Substitutions in an antibody Fv against a RelE/ParE family toxin

A tryptophan, its broad indole ring shared among several antibody side chains, marked the helical site on the target, a type II toxin-antitoxin system RelE/ParE family toxin from Gammaproteobacteria. All structures and binding outcomes here were computed rather than measured.

Target sequence: MSSKYKIRKKALMDLEKIWLYTFNHWGVEQADDYVRLITDKFEWLAENPKAGQPRHEIKSGYLSALAGSHLIFYKLTRHQPDIVSVIHQKADISSRVGSPKEKFLP

Starting Fv: VH: QVQLVQSGAEVKKPGSSVKVSCKASGYTFTSYAIHWVRQAPGQGLEWMGIINPWLGFAYYNQRFKGRVTITADESTSTAYMELSSLRSEDTAVYYCARDGDGRSPLAYWGQGTLVTVSS VL: DIVMTQTPLSLSVTPGQPASISCRSSQSLLDKLDEENLHWYLQKPGQSPQLLIYKASNRASGVPDRFSGSGSGTDFTLKISRVEAEDVGVYYCMQSVEAPYTFGQGTKLEIK

Predicted complex (target, then binder):
Amino acid sequence: MSSKYKIRKKALMDLEKIWLYTFNHWGVEQADDYVRLITDKFEWLAENPKAGQPRHEIKSGYLSALAGSHLIFYKLTRHQPDIVSVIHQKADISSRVGSPKEKFLP
Amino acid sequence: QVQLVQSGAEVKKPGSSVKVSCKASGYTFTSYAIHWVRQAPGQGLEWMGIINPWLGFAYYNQRFKGRVTITADESTSTAYMELSSLRSEDTAVYYCARDGDGRSPLAYWGQGTLVTVSS
Amino acid sequence: DIVMTQTPLSLSVTPGQPASISCRSSQSLLDKLDEENLHWYLQKPGQSPQLLIYKASNRASGVPDRFSGSGSGTDFTLKISRVEAEDVGVYYCMQSVEAPYTFGQGTKLEIK
Repeated sequence: MSSKYKIRKKALMDLEKIWLYTFNHWGVEQADDYVRLITDKFEWLAENPKAGQPRHEIKSGYLSALAGSHLIFYKLTRHQPDIVSVIHQKADISSRVGSPKEKFLP
Repeated sequence: QVQLVQSGAEVKKPGSSVKVSCKASGYTFTSYAIHWVRQAPGQGLEWMGIINPWLGFAYYNQRFKGRVTITADESTSTAYMELSSLRSEDTAVYYCARDGDGRSPLAYWGQGTLVTVSS
Repeated sequence: DIVMTQTPLSLSVTPGQPASISCRSSQSLLDKLDEENLHWYLQKPGQSPQLLIYKASNRASGVPDRFSGSGSGTDFTLKISRVEAEDVGVYYCMQSVEAPYTFGQGTKLEIK
């Protein structure tokens, strides 16, 4: 992984669950592609660290960004993203604003 | 010239474990999934599971999930399959296989590793 | 699990004659990308399996054109237009539309 960002154990476990789900429903190529889409977003956030939506209602300094059907939750230390978790947008803990979307992938 | 070279034959006692290696060469190891398939003597083929060597994520046939562990070591370009709590029914040839280009599954196969489980 | 059923289980063929092997699945093998996830393998005596046909009808690299695959949904066929001595072995169909991947029982081809 890039030294441009940090990834917590929780977020890596989230990625594993996403890969397993996608593999079981759509096969290995789709699972690999989707996880790469998410990790490419980590790289993008390293170059655009303040681009995420502030999530102060969760914790001061937290931000979120969308990748596919998932939200990346992160915080910043000297402009470096620290990736905390990756959760389905329908499972977002402040999702009172989000309506379910029909999704083909987790 | 994709090549998958497996470790040698093993004789094991019931209740023990076996770890079979599959060394890959001729391609970028992290770019393709590795599967494990076994074949008991005189029997057909049975898929055991798959690993994404890039991140080490694996999916197991539920039939083996409690006993099988599939891993990959990027630094040596080697995948491993470990089967625990061996029984005589686990006597089989164990194969590793890589997917091919163009979504062709199990296009390249190792030479197979005979594991014999006997008292 | 998707059950794969091959017929016949054994086949004895005079050299130069055609051969046909059927594979039937318990569910459709069509995926969300509109591809048939049915594949054929040959295991020659004493060897590892080798891929012959992928996605129902595509010949793998180096496979002679006397091998062809067809079918859709749940019913698939492997044909050998003229059997040669090197074609002896056990033929397996396999589905990859969902895990666990599953194989047919195998069809043993012999030369008369």

Residues were numbered sequentially along each chain, and the binder's are labelled VH or VL. In the starting model, VH Asn52, Phe57 and Tyr59 gathered around that tryptophan, target Trp19. Nearby, target Phe23 met VH Trp47, Ile50 and Tyr59 and VL Ala99. VH Trp54 lay across target Val35, Arg36 and Thr39, VH Arg103 paired with target Glu29, and VL Lys32 rested against target Trp26.

1. Introducing VH R103L lowered the predicted affinity, so the starting design remained the running best. The CDR-H3 arginine had lain against target Glu29 and formed a salt bridge with it. Leucine still reached the glutamate but could not pair with its carboxylate, which suggested that the positive charge mattered here.

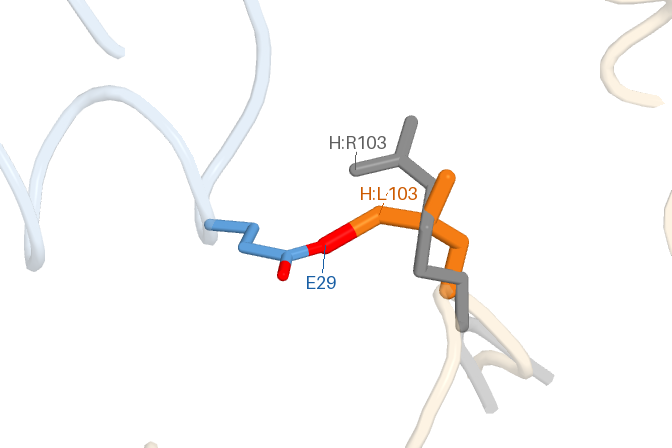
VH R103L beside target Glu29, with the old side chain in gray, the new one in orange and the target in blue. The close-ups each come from a single predicted structure, whose polar contacts are dashed; the text follows the consensus of the predictions, so the two can differ.

2. Per the model, binding after VH F57Y/R103Q moved sharply downward, and the pair was dropped. VH Phe57, in CDR-H2, had nestled against target Leu15, Glu16 and Trp19. Tyrosine added a hydroxyl to that ring, while glutamine removed the charge facing target Glu29. The variant could not be placed reliably on the target, and the effects of the two substitutions could not be separated.

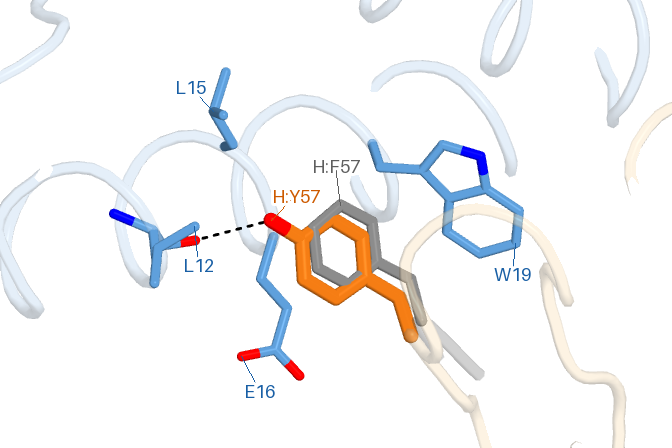
VH F57Y with target Leu12, Leu15, Glu16 and Trp19.

3. When the binder took on VH F57K, its predicted engagement was severely impaired, and the running best stood. No dependable binding arrangement emerged. Although lysine could in principle pair with target Glu16, a flexible, charged chain was probably a poor replacement for a flat ring against target Leu15 and Trp19.

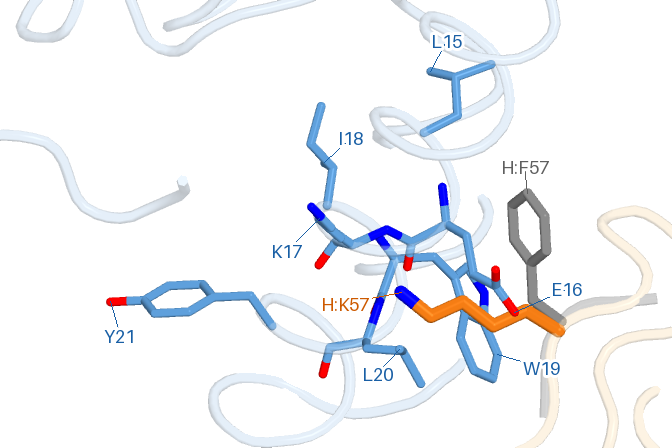
VH F57K laid onto the earlier design's pose, with target residues Leu15 through Tyr21.

4. With VH A33P present, the binder's modelled hold tightened, and the variant became the running best. Alanine at this CDR-H1 position had only grazed target Val28, whereas proline settled against it. The added nonpolar contact offered a plausible explanation, and proline's restricted backbone may also have steadied the loop.

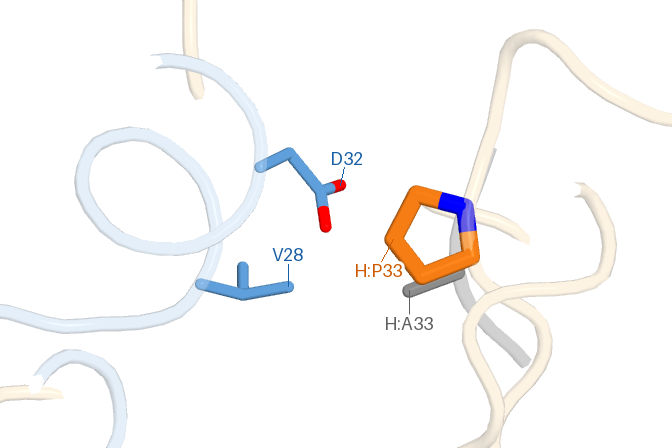
VH A33P with target Val28 and Asp32.

5. Assessed VH Y59V; the binder was predicted to perform like the running best, which stayed unchanged. The CDR-H2 tyrosine had touched target Trp19, Leu20, Phe23 and Asn24, with a hydrogen bond to Asn24. Valine kept only the contacts with Trp19 and Phe23. Covering those aromatic rings therefore seemed to be the main job of this position, with little net benefit from the hydrogen bond.

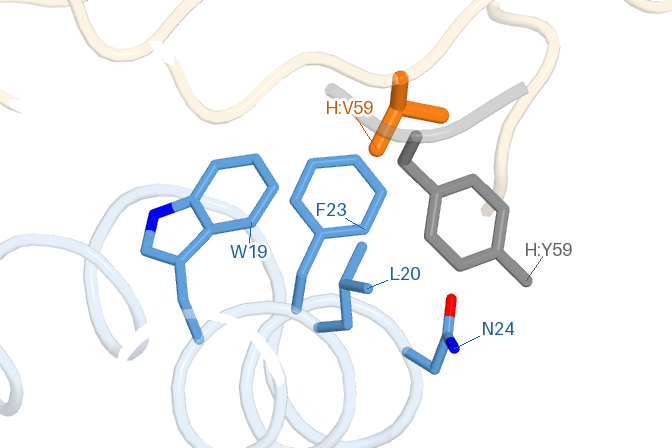
VH Y59V with target Trp19, Leu20, Phe23 and Asn24.

6. Introducing VH I50Y greatly lowered the predicted affinity, and isoleucine was retained. At the start of CDR-H2, it had fitted against target Phe23 and Val28. The tyrosine variant gave no trustworthy complex to inspect, but a long, rigid ring with a polar tip may have crowded a space suited to a compact aliphatic group.

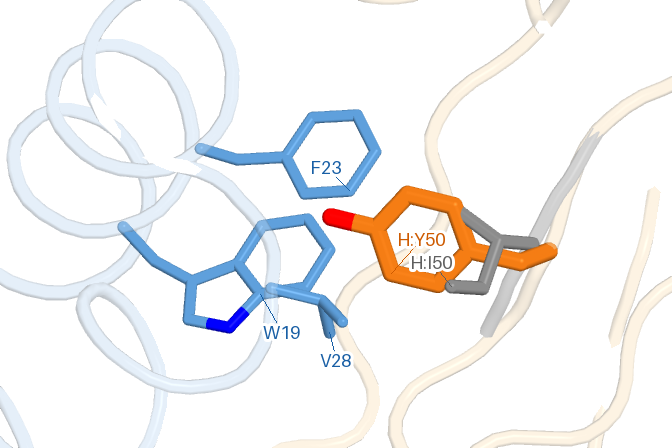
VH I50Y laid onto the earlier design's pose, with target Trp19, Phe23 and Val28.

7. Per the model, binding after VH F57L fell far below that of the running best, and the variant was set aside. VH Phe57 by now contacted target Leu12 as well as Leu15, Glu16 and Trp19. With leucine, the binder's placement became uncertain. Since leucine is also nonpolar, hydrophobicity alone appeared insufficient on this patch.

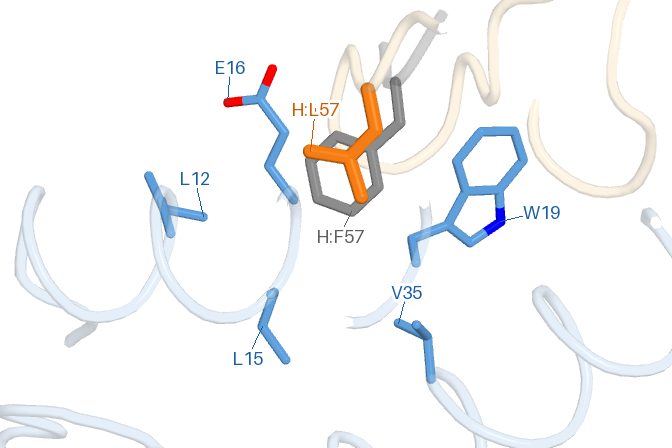
VH F57L with target Leu12, Leu15, Glu16, Trp19 and Val35.

8. When the binder took on VH F57M, its computed engagement was heavily impaired, so phenylalanine stayed. Methionine is longer and more adaptable than leucine, yet it too left the complex poorly defined. The surface running from target Leu12 to Trp19 seemed to favor the breadth and rigidity of a phenyl ring.

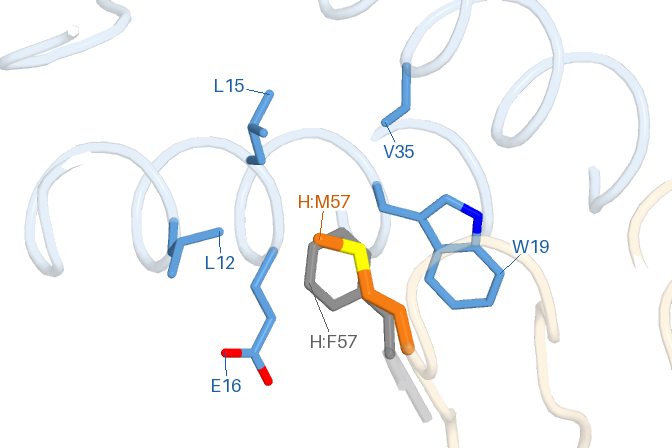
VH F57M with target Leu12, Leu15, Glu16, Trp19 and Val35.

9. With VH P53T present, the predicted hold tightened, and the substitution joined VH A33P in the running best. Neither proline nor threonine at this CDR-H2 position made a lasting contact with the target, so the contacts did not explain the gain. A change in loop shape between VH Asn52 and Trp54 was one possibility.

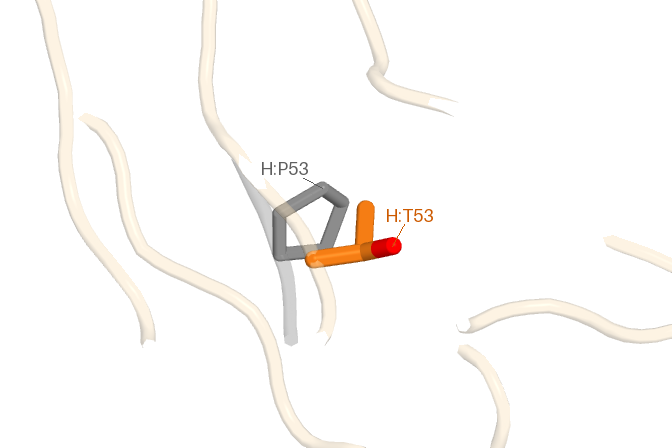
VH P53T, with no target residue near enough to be drawn.

10. Assessed VH N52W/F57I; the binder was predicted to underperform the running best by a wide margin, and neither substitution was kept. VH Asn52 had leaned on target Trp19 and hydrogen-bonded to target Asp32. The variant replaced that small amide with a bulky indole and also removed the VH Phe57 ring. It had no reliable bound structure, and either change could have been responsible.

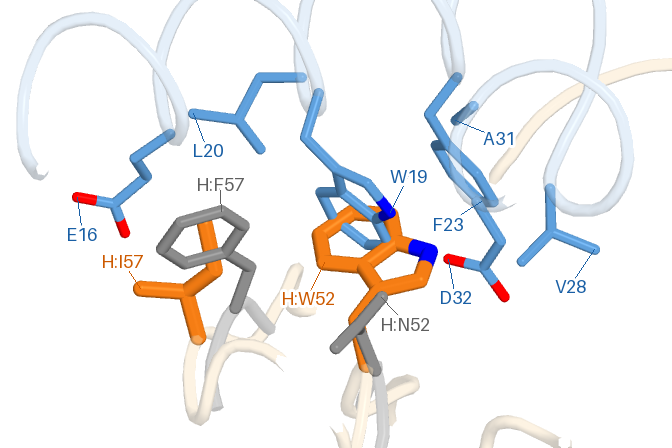
VH N52W/F57I laid onto the earlier design's pose, with target residues including Glu16, Trp19, Phe23 and Asp32.

11. Introducing VH W54L/Y59V raised the predicted affinity, and both substitutions entered the running best. VH Trp54 had covered target Val35, Arg36 and Thr39, while leucine merely brushed the latter two. Its neighbor VH Leu55 now lay against target Val35 and Thr39, and VL Leu33 gained contact with target Trp26. VH Val59 again kept target Trp19 and Phe23 and gave up the hydrogen bond to Asn24. The smaller side chains may have let CDR-H2 seat differently. VH Y59V alone had made little difference, but that was before VH P53T, so the credit stayed with the pair.

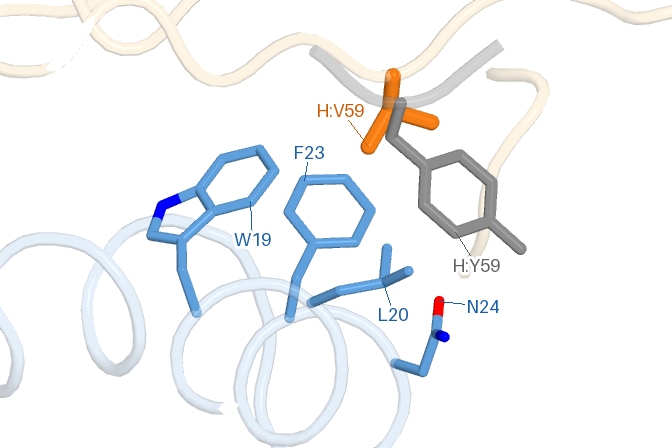
VH Y59V with target Trp19, Leu20, Phe23 and Asn24.

12. Per the model, binding after VL P100S moved neither up nor down appreciably, and proline was kept. Neither residue at this CDR-L3 position touched the target consistently. The adjacent VL Tyr101 came into contact with target Phe23, but that addition brought no evident advantage.

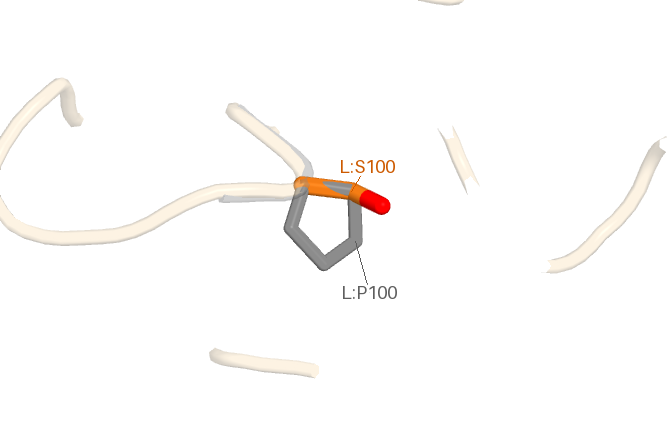
VL P100S, with no target residue near enough to be drawn.

13. When the binder took on VH F57N, its predicted engagement was greatly impaired, and the running best was unchanged. Asparagine touched only target Glu16, giving up Leu12, Leu15 and Trp19. VH Leu55 left target Thr39 and met Leu15 and Glu16, while VH Pro33 reached target Asp32 and VH Asn52 lost its hydrogen bond to that residue. The phenyl ring thus appeared both to cover nonpolar surface and to keep its loop in register.

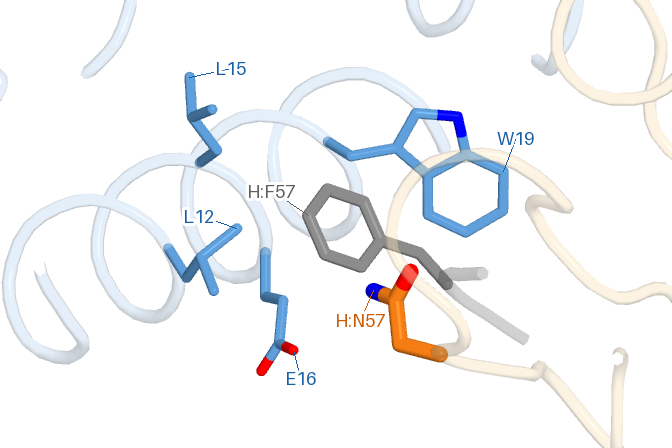
VH F57N with target Leu12, Leu15, Glu16 and Trp19.

14. With VH I50L/F57L present, the modelled hold loosened drastically, and the pair was discarded. VH Leu50 kept target Phe23 but exchanged Val28 for Trp19. VH Leu57 met target Glu16, Trp19 and Leu20 without reaching Leu12 or Leu15, and VH Leu55 traded target Thr39 for Leu15 and Trp19. Because VH F57L had already been very costly alone, the variant said little about VH I50L itself.

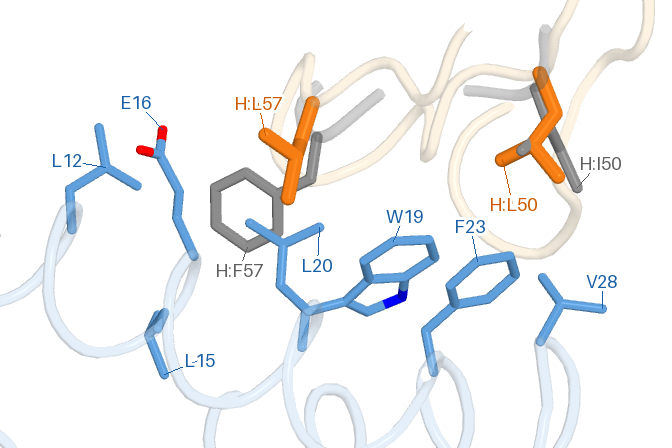
VH I50L/F57L with target Leu12, Leu15, Glu16, Trp19, Leu20, Phe23 and Val28.

15. Assessed VL L33I; the binder performed much like the running best in the prediction, and leucine stayed. The CDR-L1 leucine had rested on target Trp26 and Gln30, whereas isoleucine, which branches closer to the backbone, only skimmed them. Close packing at this edge of the site apparently contributed little.

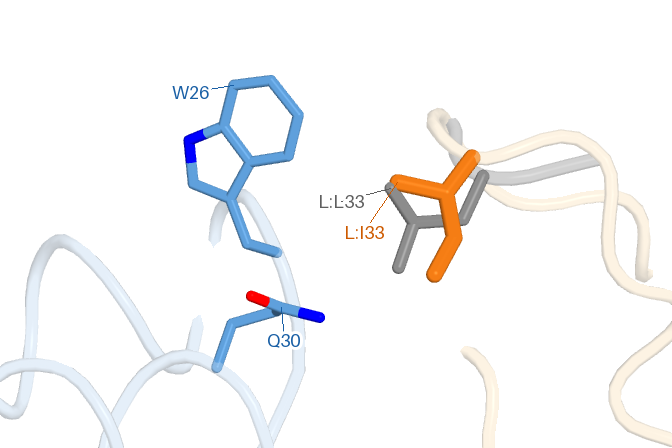
VL L33I with target Trp26 and Gln30.

16. Introducing VH L55N/V59Y lowered the predicted affinity steeply, and neither substitution was carried forward. VH Leu55 had covered target Val35 and Thr39, and VH Val59 had met target Trp19 and Phe23. The variant yielded no convincing complex. Since earlier designs had accommodated tyrosine at VH position 59, suspicion fell on the polar replacement of VH Leu55, although that change was not tested alone.

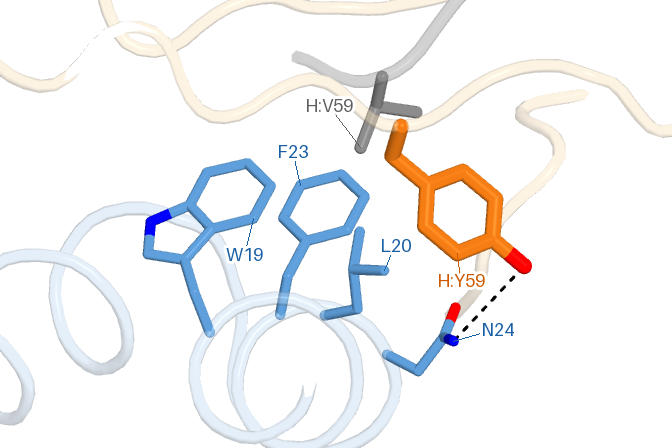
VH V59Y with target Trp19, Leu20, Phe23 and Asn24.

17. Per the model, binding after VH V59I stayed about level with the running best, which kept its valine. Isoleucine preserved the contacts with target Trp19 and Phe23 and extended to Leu20. Elsewhere, VL Tyr101 gained target Phe23 and VL Leu33 lost target Trp26. The result fitted a position that tolerated different sizes as long as both aromatic rings were covered.

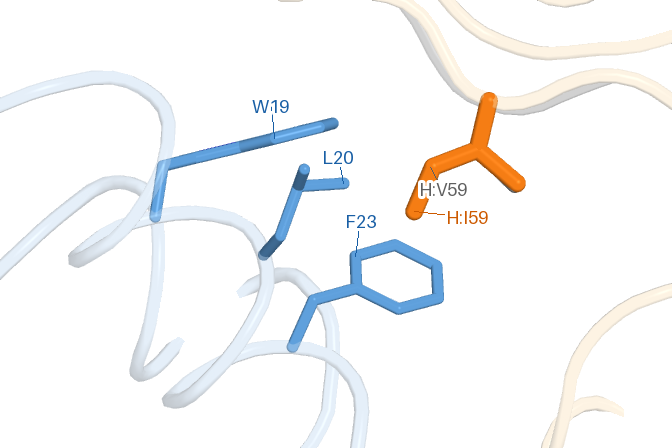
VH V59I with target Trp19, Leu20 and Phe23.

The best design overall was variant 11, which carried VH A33P/P53T/W54L/Y59V with an unchanged VL and was predicted to bind far better than the starting Fv.

Final Fv: VH: QVQLVQSGAEVKKPGSSVKVSCKASGYTFTSYPIHWVRQAPGQGLEWMGIINTLLGFAVYNQRFKGRVTITADESTSTAYMELSSLRSEDTAVYYCARDGDGRSPLAYWGQGTLVTVSS VL: DIVMTQTPLSLSVTPGQPASISCRSSQSLLDKLDEENLHWYLQKPGQSPQLLIYKASNRASGVPDRFSGSGSGTDFTLKISRVEAEDVGVYYCMQSVEAPYTFGQGTKLEIK

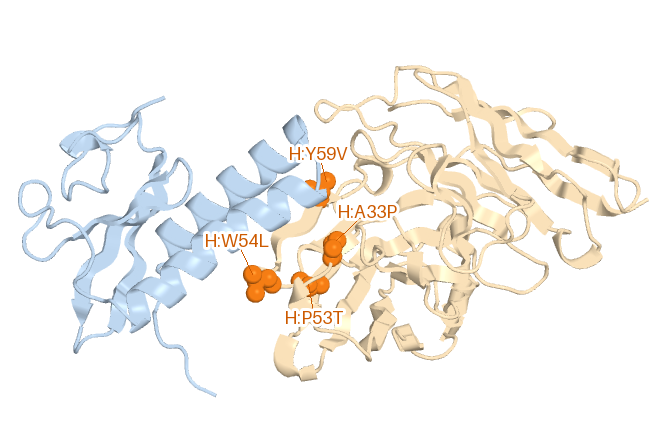
The whole final complex, with the target in pale blue, the binder in pale orange and the side chains that differ from the start as orange spheres.

The predictions favored a binder that laid CDR-H2 along the nonpolar face of the target's helices. The clearest preference was for phenylalanine at VH position 57, against target Leu12, Leu15, Glu16 and Trp19. Aliphatic side chains served around it: VH Ile50 on target Phe23 and Val28, VH Leu55 on target Val35 and Thr39, and valine or isoleucine at VH position 59 on target Trp19 and Phe23. Proline at VH position 33 and threonine at 53 were each favored, as was leucine at 54 together with valine at 59.

Polar contacts bordered this core. In the final model, the small amide of VH Asn52 hydrogen-bonded to target Asp32, and VH Thr30 made a backbone hydrogen bond to target Arg36. The positively charged VH Arg103 still lay against target Glu29, although its salt bridge now went to Asp32. At the rim, VL Lys32 hydrogen-bonded to the backbone of target His25 and joined VL Leu33 on target Trp26, while VL Ala99 touched target Phe23.

The predictions disfavored every tested replacement of VH Phe57, even nonpolar ones, along with a bulky tyrosine at VH position 50 and an uncharged leucine at 103. With less certainty, because the evidence came from paired substitutions, they also argued against a large ring at VH position 52 and a polar side chain at 55.